# Nanobody edits against a carboxypeptidase regulatory-like domain

The target is a carboxypeptidase regulatory-like domain-containing protein from a candidate division NC10 bacterium.

Target sequence: MTMRRIGYVALVGWLTVLPSGSPAQEAMDASSLRLRWDVDPPAQGLQTVCGRVFNDQQMAARRVRVRVEGLDERGEVTRRRDGDVLGQISSRSAGLFCVSMAAGAATYRVTVVSVEWVAETQSP

Starting nanobody, numbered sequentially: QVQLVESGGGLVQAGDSLRLSCAASGRTFSFNFMGWFRQALGKEREFVAVIFWSGGRTYYTDSVKGRFTISRDNAKNTVYLQMNSLKPEDTAVYYCARRALDGGAQSDGPEGYIYWGQGTQVTVSS

Folding the sequences together gives this model.
């Protein structure tokens, strides 16, 4: 992936500020993706966590992986499973994921653990 | 083995409607979700619309909300995509997808098996 060195993001109408004067190429990482997800009722001994990953960036996101952690009442991880976002997530769009795991967690935590940022392909 | 067969694609004008169908045949499974993805020329496959077997919950990608409607007919094991107000940017191969319910997810592997149809072309000209 080839990226130009750019140290800021436009601020008009959106209060997003990058550190000015940053010399390093700023890589967009997984934290720039937003998540919304739900936990289905248990079925057949499983609970399924499905949701969407929203891409507010100017580039497409692909090979996006999420990590779903089931936590007990003390907040300890008792179950962890990774899942793929199905397909690519275009700029200003959302991707779908579903991860199934054994039922029984008290709560769930979902994070994006990897992403590949790519330029949008132009149509002929 | 499950076979997914899409139908209903074609060449239409901007503003037209199409209805895609996806019928499953072969061995019966419980499915977590079923729905539609699309792949435009030069792009990777992207999520369009899904409907969950349990509860009927639906998700749509933002660019199709208000224009596309996903529905199912459980007796026919068929899922539909009603596409209204079609735009040239909706041009793509549309794939039916179904995710099998993953019994006993003990592995670190993917989120279960995804079954894909072979695709049906939708072309929207101006």
């Amino acid at each position: 992936m080839t990226m130009r060195r750019i140290g800021y993001v436009a601020l008009v109408g959106w209060l997003t500020v990058l550190p000015s004067g940053s010399p390093a190429q700023e890589a967009m990482d997984a934290s720039s993706l937003r998540l919304r997800w739900d936990v289905d009722p248990p079925a057949q001994g499983l609970q399924t966590v499905c949701g969407r990953v929203f891409n507010d960036q100017q580039m497409a996101a692909r090979r996006v992986r999420v990590r779903v952690e089931g936590l007990d009442e003390r907040g300890e991880v008792t179950r962890r499973r990774d899942g793929d976002v199905l397909g690519q997530i275009s700029s200003r769009s959302a991707g779908l994921f579903c991860v199934s795991m054994a039922a029984g967690a008290a709560t769930y935590r979902v994070t994006v653990v990897s992403v590949e940022w790519v330029a949008e392909t132009q149509s002929p | 083995q499950v076979q997914l067969v899409e139908s209903g694609g074609g060449l239409v004008q901007a503003g037209d409607s199409l209805r895609l169908s996806c019928a499953a045949s072969g061995r019966t499974f419980s499915f977590n979700f079923m729905g539609w993805f699309r792949q435009a020329l030069g792009k990777e496959r992207e999520f369009v619309a899904v409907i969950f077997w349990s509860g009927g919950r639906t998700y749509y990608t933002d660019s199709v909300k208000g224009r596309f409607t996903i529905s199912r007919d459980n007796a026919k094991n068929t899922v539909y995509l009603q596409m209204n107000s079609l735009k040239p940017e909706d041009t793509a191969v549309y794939y039916c997808a179904r995710r099998a319910l993953d019994g006993g997810a003990q592995s670190d592997g993917p989120e279960g098996y995804i079954y894909w149809g072979q695709g049906t072309q939708v072309t929207v000209s101006s």

Every structure and binding outcome here is computed, and none has been measured.

## G104F and D108Q

Problem: The starting nanobody is our template, the best design so far. In its CDR3, G104 grazes target L46 and D108 has no steady partner. Does the G104F/D108Q variant show enhanced predicted affinity?

Solution: No, diminished. The variant cannot be placed reliably on the target, so contacts do not reveal which edit is responsible.

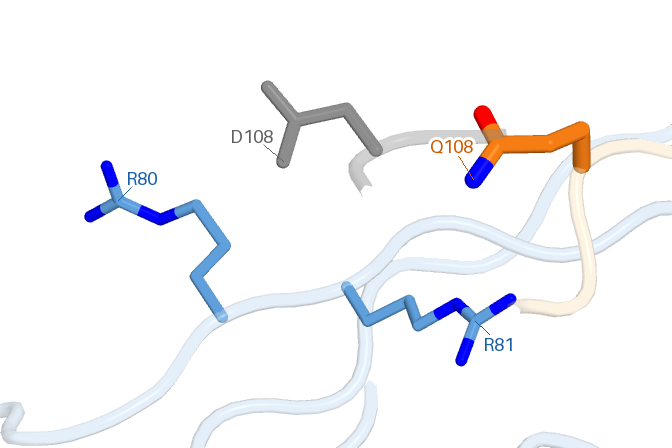
D108Q overlaid on the template's pose near target R80 and R81, with the old side chain gray, the new orange and the target blue. Only one of the repeated predictions is pictured each time, with dashes for its possible hydrogen bonds; some don't hold up in repeat predictions, and the text doesn't count them.

## G109V

Problem: CDR3 residue G109 brushes target D82. What is the predicted binding outcome of G109V?

Solution: A large reduction, with no dependable pose. Perhaps this version of the loop cannot accommodate a branched side chain.

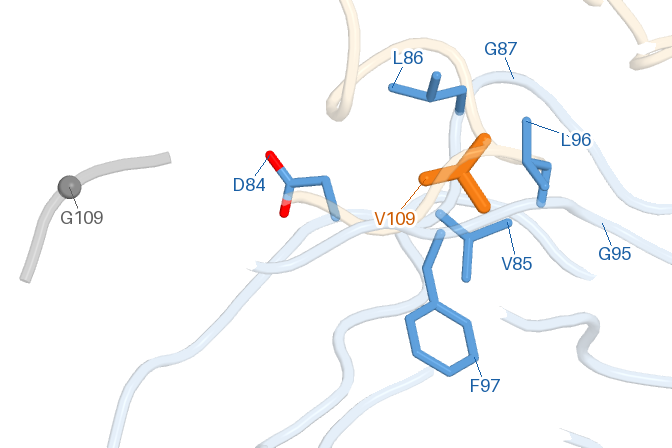
G109V overlaid on the template's pose near target L86 and L96.

## R99F

Problem: CDR3 residue R99 rests against target C98 and hydrogen-bonds to target S100. With R99F as the only difference, would predicted binding remain the same?

Solution: No, it would increase greatly, and R99F enters the template. F99 keeps only the C98 contact. The pose shifts: binder Y59 gains packing and a hydrogen bond at target C50, binder D62 meets target F54, and binder T61 releases target S93. An uncharged ring may suit this patch and seat the binder better.

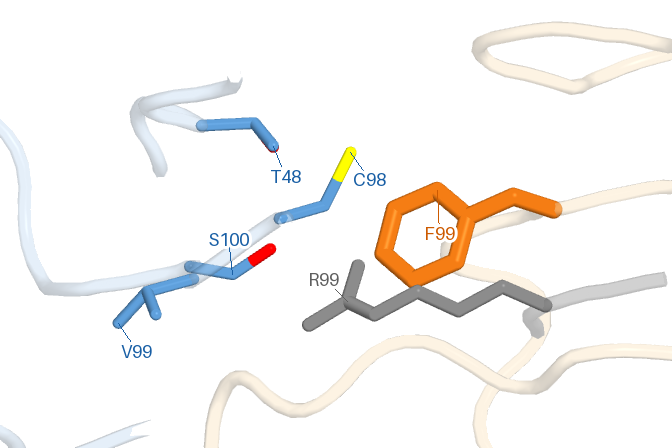
R99F beside target T48, C98 and S100.

## F33W and F52W

Problem: F33 in CDR1 lies against target L96 and C98, and F52 in CDR2 against target C50. Do F33W and F52W together enhance predicted affinity?

Solution: No, it is greatly diminished. In a different pose, W33 meets target L86, F97 and C98, while W52 meets target T48 and C98 and hydrogen-bonds to S100. One or both larger rings probably overfill the original fit.

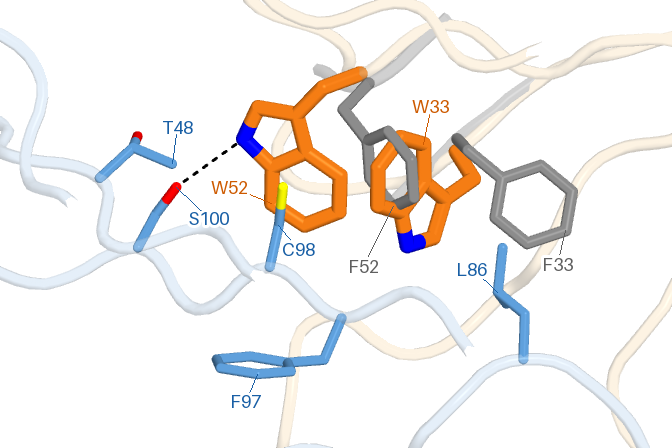
F33W and F52W near target L86, C98 and S100, with the template overlaid on the new pose.

## Y59R and I114V

Problem: Y59 in CDR2 hydrogen-bonds to target D38 and the C50 backbone, and nestles against C50, G51, R52 and L96. I114 in CDR3 grazes target L86. What is the computed outcome of Y59R with I114V?

Solution: A large reduction, without a reliable pose. Losing the well-connected tyrosine is the likelier cause, though the edits are not separated.

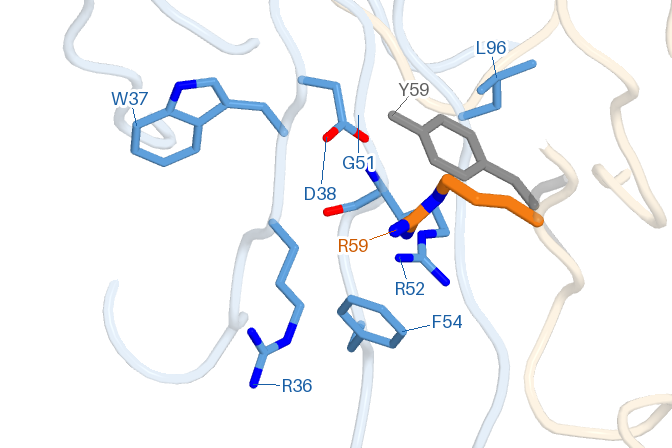
Y59R overlaid on the template's pose near target D38, R52 and L96.

## Y59D

Problem: Binder Y59 spans the target from D38 to L96. If Y59D were the only edit, would modelled binding stay the same?

Solution: No, it would decrease sharply. D59 forms a salt bridge with target R52, but the pose shifts and framework E44, R45 and E46 lose their bonds to target R62, Q88 and S90. A charge pair apparently cannot replace the ring and its hydroxyl.

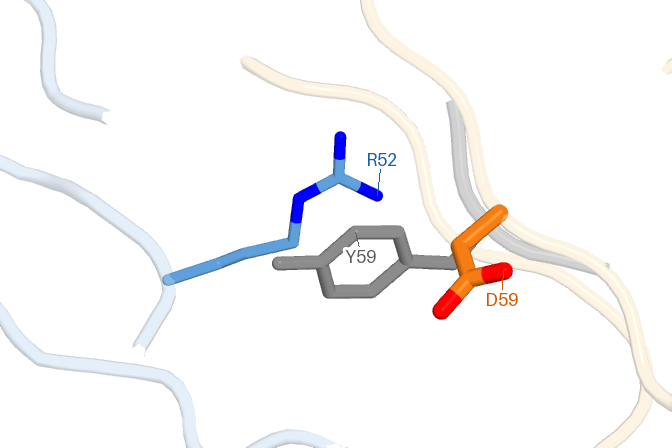
Y59D beside target R52, with the template overlaid on the new pose.

## Y59L

Problem: Binder Y59 offers the target both packing and hydrogen bonds. Does the Y59L variant show enhanced predicted affinity?

Solution: No, greatly diminished. L59 only skims target L96, and the shifted framework loses contacts with target R62, S90 and G95. Hydrophobicity seems insufficient without tyrosine's reach and polar tip.

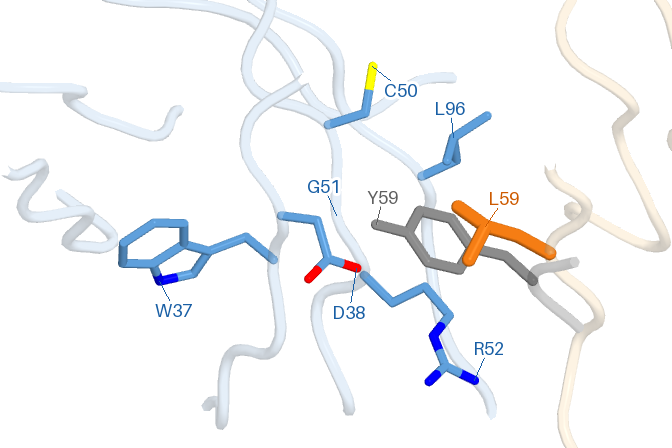
Y59L among target D38, C50, R52 and L96.

## N32Y and R57Y

Problem: N32 in CDR1 lightly touches target D40 and T48, while R57 in CDR2 forms salt bridges with target D38 and D40. What is the predicted outcome of N32Y with R57Y?

Solution: No meaningful shift, so the template stands. In a different pose, Y32 makes only glancing contacts and Y57 leans on target R52 and F54. This packing may offset the lost salt bridges.

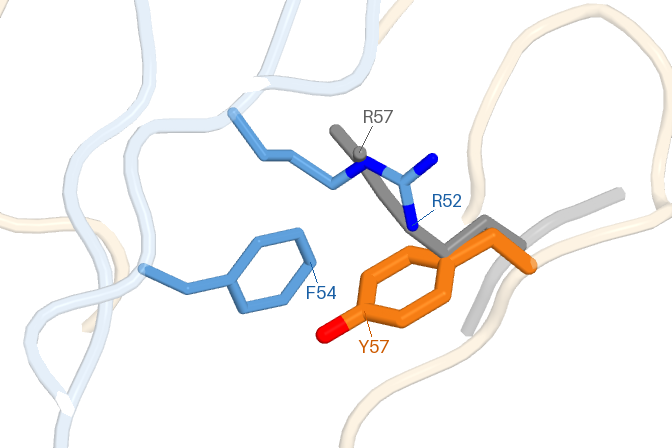
R57Y beside target R52 and F54, with the template overlaid on the new pose.

## L101G

Problem: CDR3 residue L101 sits against target L46. With L101G alone, would predicted binding remain the same?

Solution: No, it would fall steeply, and no trustworthy pose emerges. Removing the side chain probably costs packing and loosens the loop.

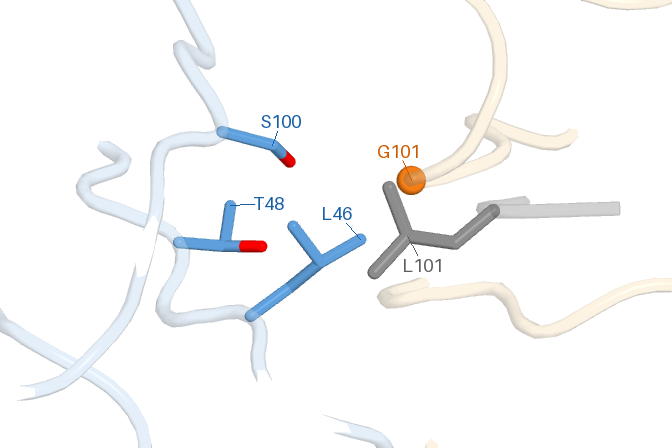
L101G near target L46, T48 and S100.

## G104D and P110A

Problem: In CDR3, G104 now has no steady partner, and P110 presses on target L46. Does the G104D/P110A variant show enhanced predicted affinity?

Solution: Yes, enhanced, and both edits join the template. D104 finds no steady partner either, and A110 keeps the L46 contact. Framework E44 gains a backbone hydrogen bond to target Q88, and binder E46 packs there too. Replacing rigid proline might ease the fit, but neither edit can be credited alone.

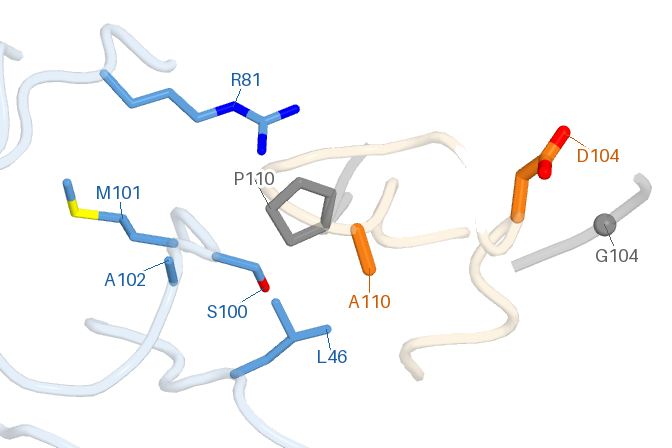
P110A and G104D with target L46, R81 and S100.

## G112Q

Problem: CDR3 residue G112 makes no lasting target contact. What is the modelled binding outcome of G112Q?

Solution: A large reduction. Q112 hydrogen-bonds to the target C98 backbone, but the pose shifts. Despite new packing by binder F31 and F52, binder N32, F33 and E44 lose target T48, L96 and R62, respectively. The new contacts seem to cost more than they return.

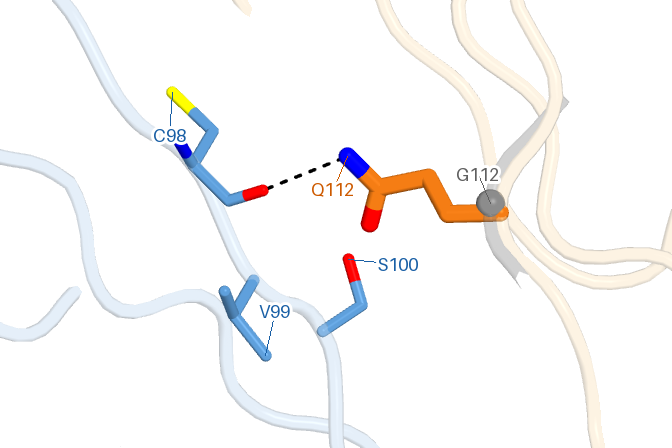
G112Q beside target C98, V99 and S100, with the template overlaid on the new pose.

## S54E

Problem: CDR2 residue S54 grazes target P41. If S54E were the only difference, would predicted binding remain the same?

Solution: Yes, roughly, and the edit is not kept. E54 has no steady contact, while binder N32 and E111 lose bonds to target T48 and R81. Those bonds may contribute little.

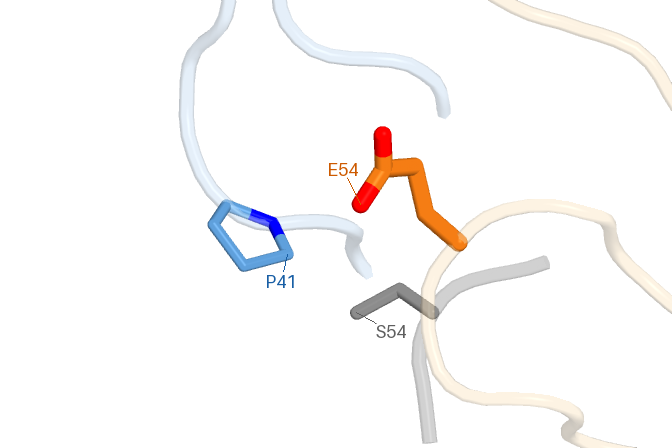
S54E near target P41.

## S107Q and G109L

Problem: In CDR3, S107 has no steady partner, and G109 skims target L46, R81, S100 and M101. Do S107Q and G109L enhance computed affinity?

Solution: No, it is comparable, and the template stands. Neither new residue steadily engages the target. Binder A110 gains packing on target S100, perhaps balancing hydrogen bonds lost at target T48 and Q88.

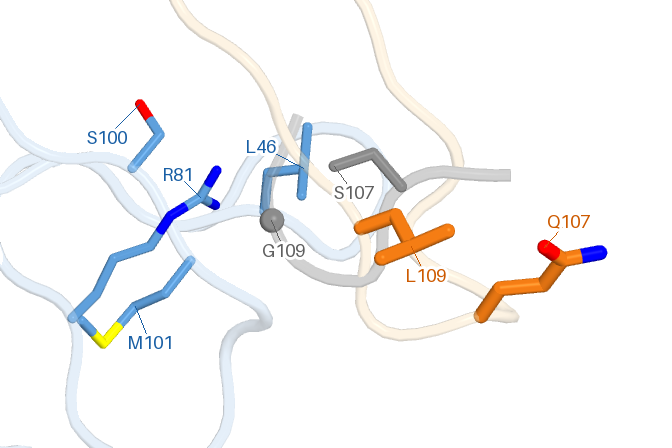
G109L and S107Q with target L46, R81, S100 and M101.

## L101T and G109V

Problem: Binder L101 now only brushes target L46, T48 and S100, and binder G109 retains its glancing contacts. What is the predicted outcome of L101T with G109V?

Solution: An improvement, and both edits are carried forward. T101 packs against target L46 and S100 and hydrogen-bonds to T48 and S100, while V109 merely grazes L46. Binder A110 gains packing on target S100 and M101, and binder E46 bonds to target Q88.

Threonine's methyl and hydroxyl plausibly suit this partly polar patch, though its effect is not isolated. G109V was harmful on the starting design, so its effect probably depends on its neighbors.

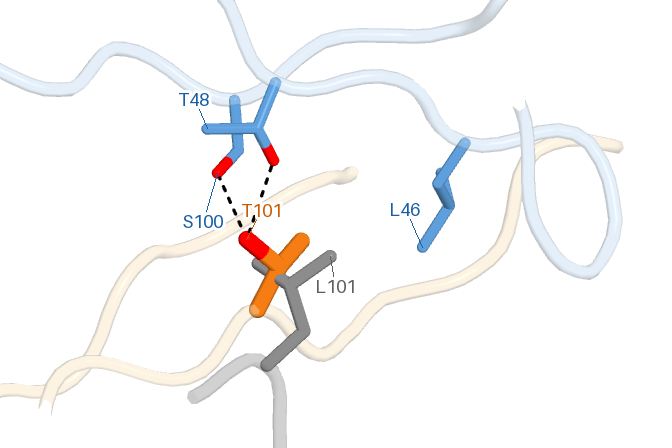
L101T beside target L46, T48 and S100.

## R57I and D102N

Problem: Binder R57 pairs with target D38 and D40, and D102 in CDR3 grazes target L46. With R57I and D102N, would predicted binding remain the same?

Solution: No, it would decrease greatly. I57 hardly reaches D38, N102 has no steady contact, and framework contacts with target L96 and Q88 thin out. Leaving the acidic pair without a positive partner is a likely cause, although D102N may contribute.

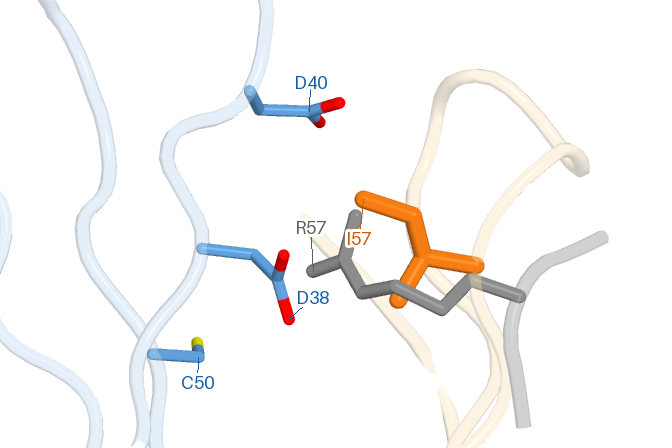
R57I near target D38, D40 and C50.

## V50W and Y59K

Problem: In CDR2, V50 rests on target L96, while Y59 holds the patch around target D38 and C50. Does the V50W/Y59K variant show enhanced predicted affinity?

Solution: No, greatly diminished, with no convincing pose. Losing the tyrosine could be enough, and tryptophan may add crowding.

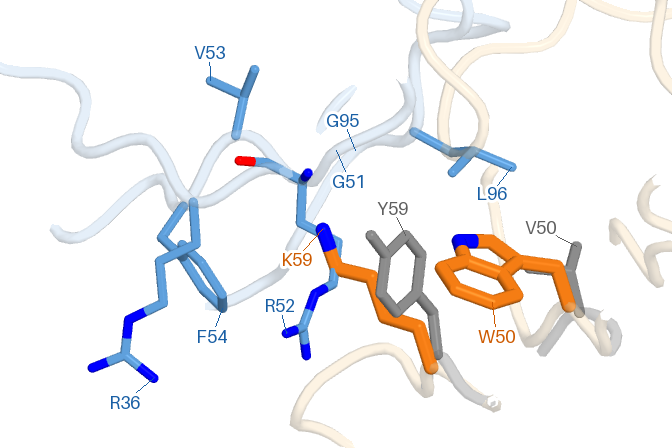
Y59K and V50W overlaid on the template's pose near target R52, F54 and L96.

## F52K

Problem: Binder F52 lies against target C50. What is the predicted binding outcome of F52K?

Solution: A large reduction. K52 keeps that contact and adds a salt bridge to target D40, but framework F37, E46 and F47 lose contacts with target L96, Q88 and R52, respectively. Phenylalanine's shape may help keep the wider interface aligned.

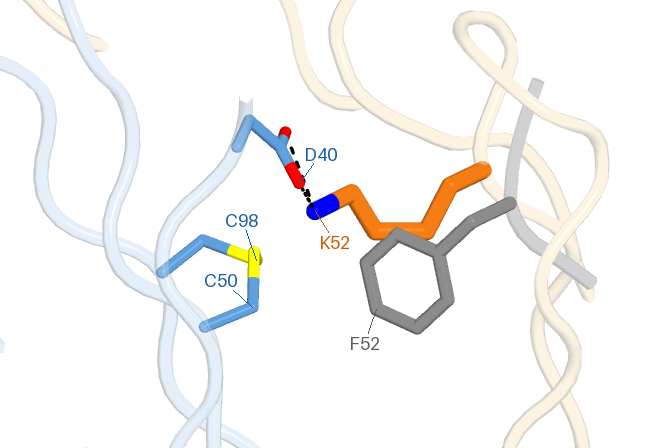
F52K near target D40, C50 and C98.

## G112Q alongside T101 and V109

Problem: Binder G112 now lightly touches target S100. If G112Q were the only difference from this template, would predicted binding remain the same?

Solution: Yes, about the same, and the edit is not kept. Q112 packs against target R81 and hydrogen-bonds to it and to the C98 and S100 backbones. Binder T101 loses its bond to target T48, and binder A110 leaves target M101. Gains and losses appear to cancel.

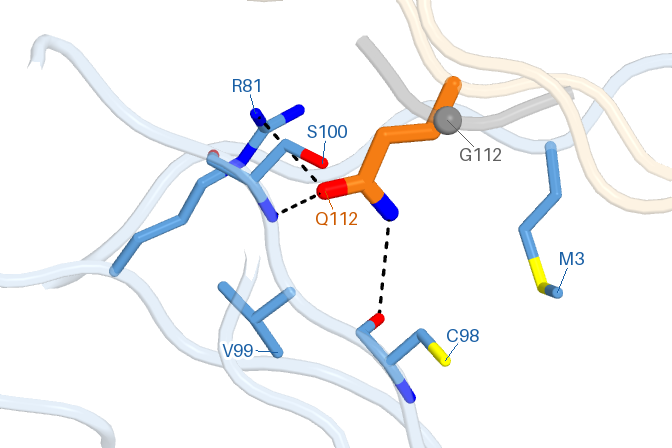
G112Q among target R81, C98 and S100.

## What the target asks of a binder

The best design carries R99F, L101T, G104D, G109V and P110A. It is predicted to bind far better than the start, with a confidently modelled interface.

Final sequence: QVQLVESGGGLVQAGDSLRLSCAASGRTFSFNFMGWFRQALGKEREFVAVIFWSGGRTYYTDSVKGRFTISRDNAKNTVYLQMNSLKPEDTAVYYCARFATDGDAQSDVAEGYIYWGQGTQVTVSS

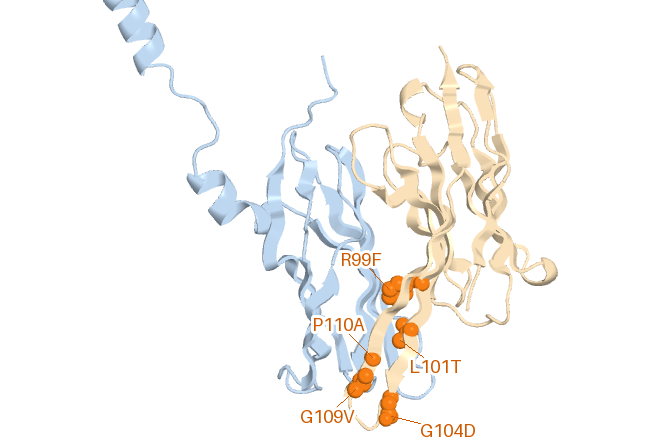
The final complex, with the target pale blue, the binder pale orange and the changed side chains as orange spheres.

The predictions favor a nonpolar core, with binder F33, F37, F47, V50, F52 and F99 covering target C50, L86, L96 and C98. Beside it they favor tyrosine at binder position 59, supplying both packing and hydrogen bonds. Around the core, binder R57 complements target D38 and D40, a small hydroxyl-bearing residue at 101 appears to suit target T48 and S100, and framework E44, R45 and E46 hold target R62, Q88 and S90.

The predictions disfavor replacing binder Y59, enlarging F33 and F52 together, and placing lysine at 52 or glycine at 101. Binder positions 109 and 112 need judging afresh on each template, and a new polar contact is best avoided when it displaces the established ones.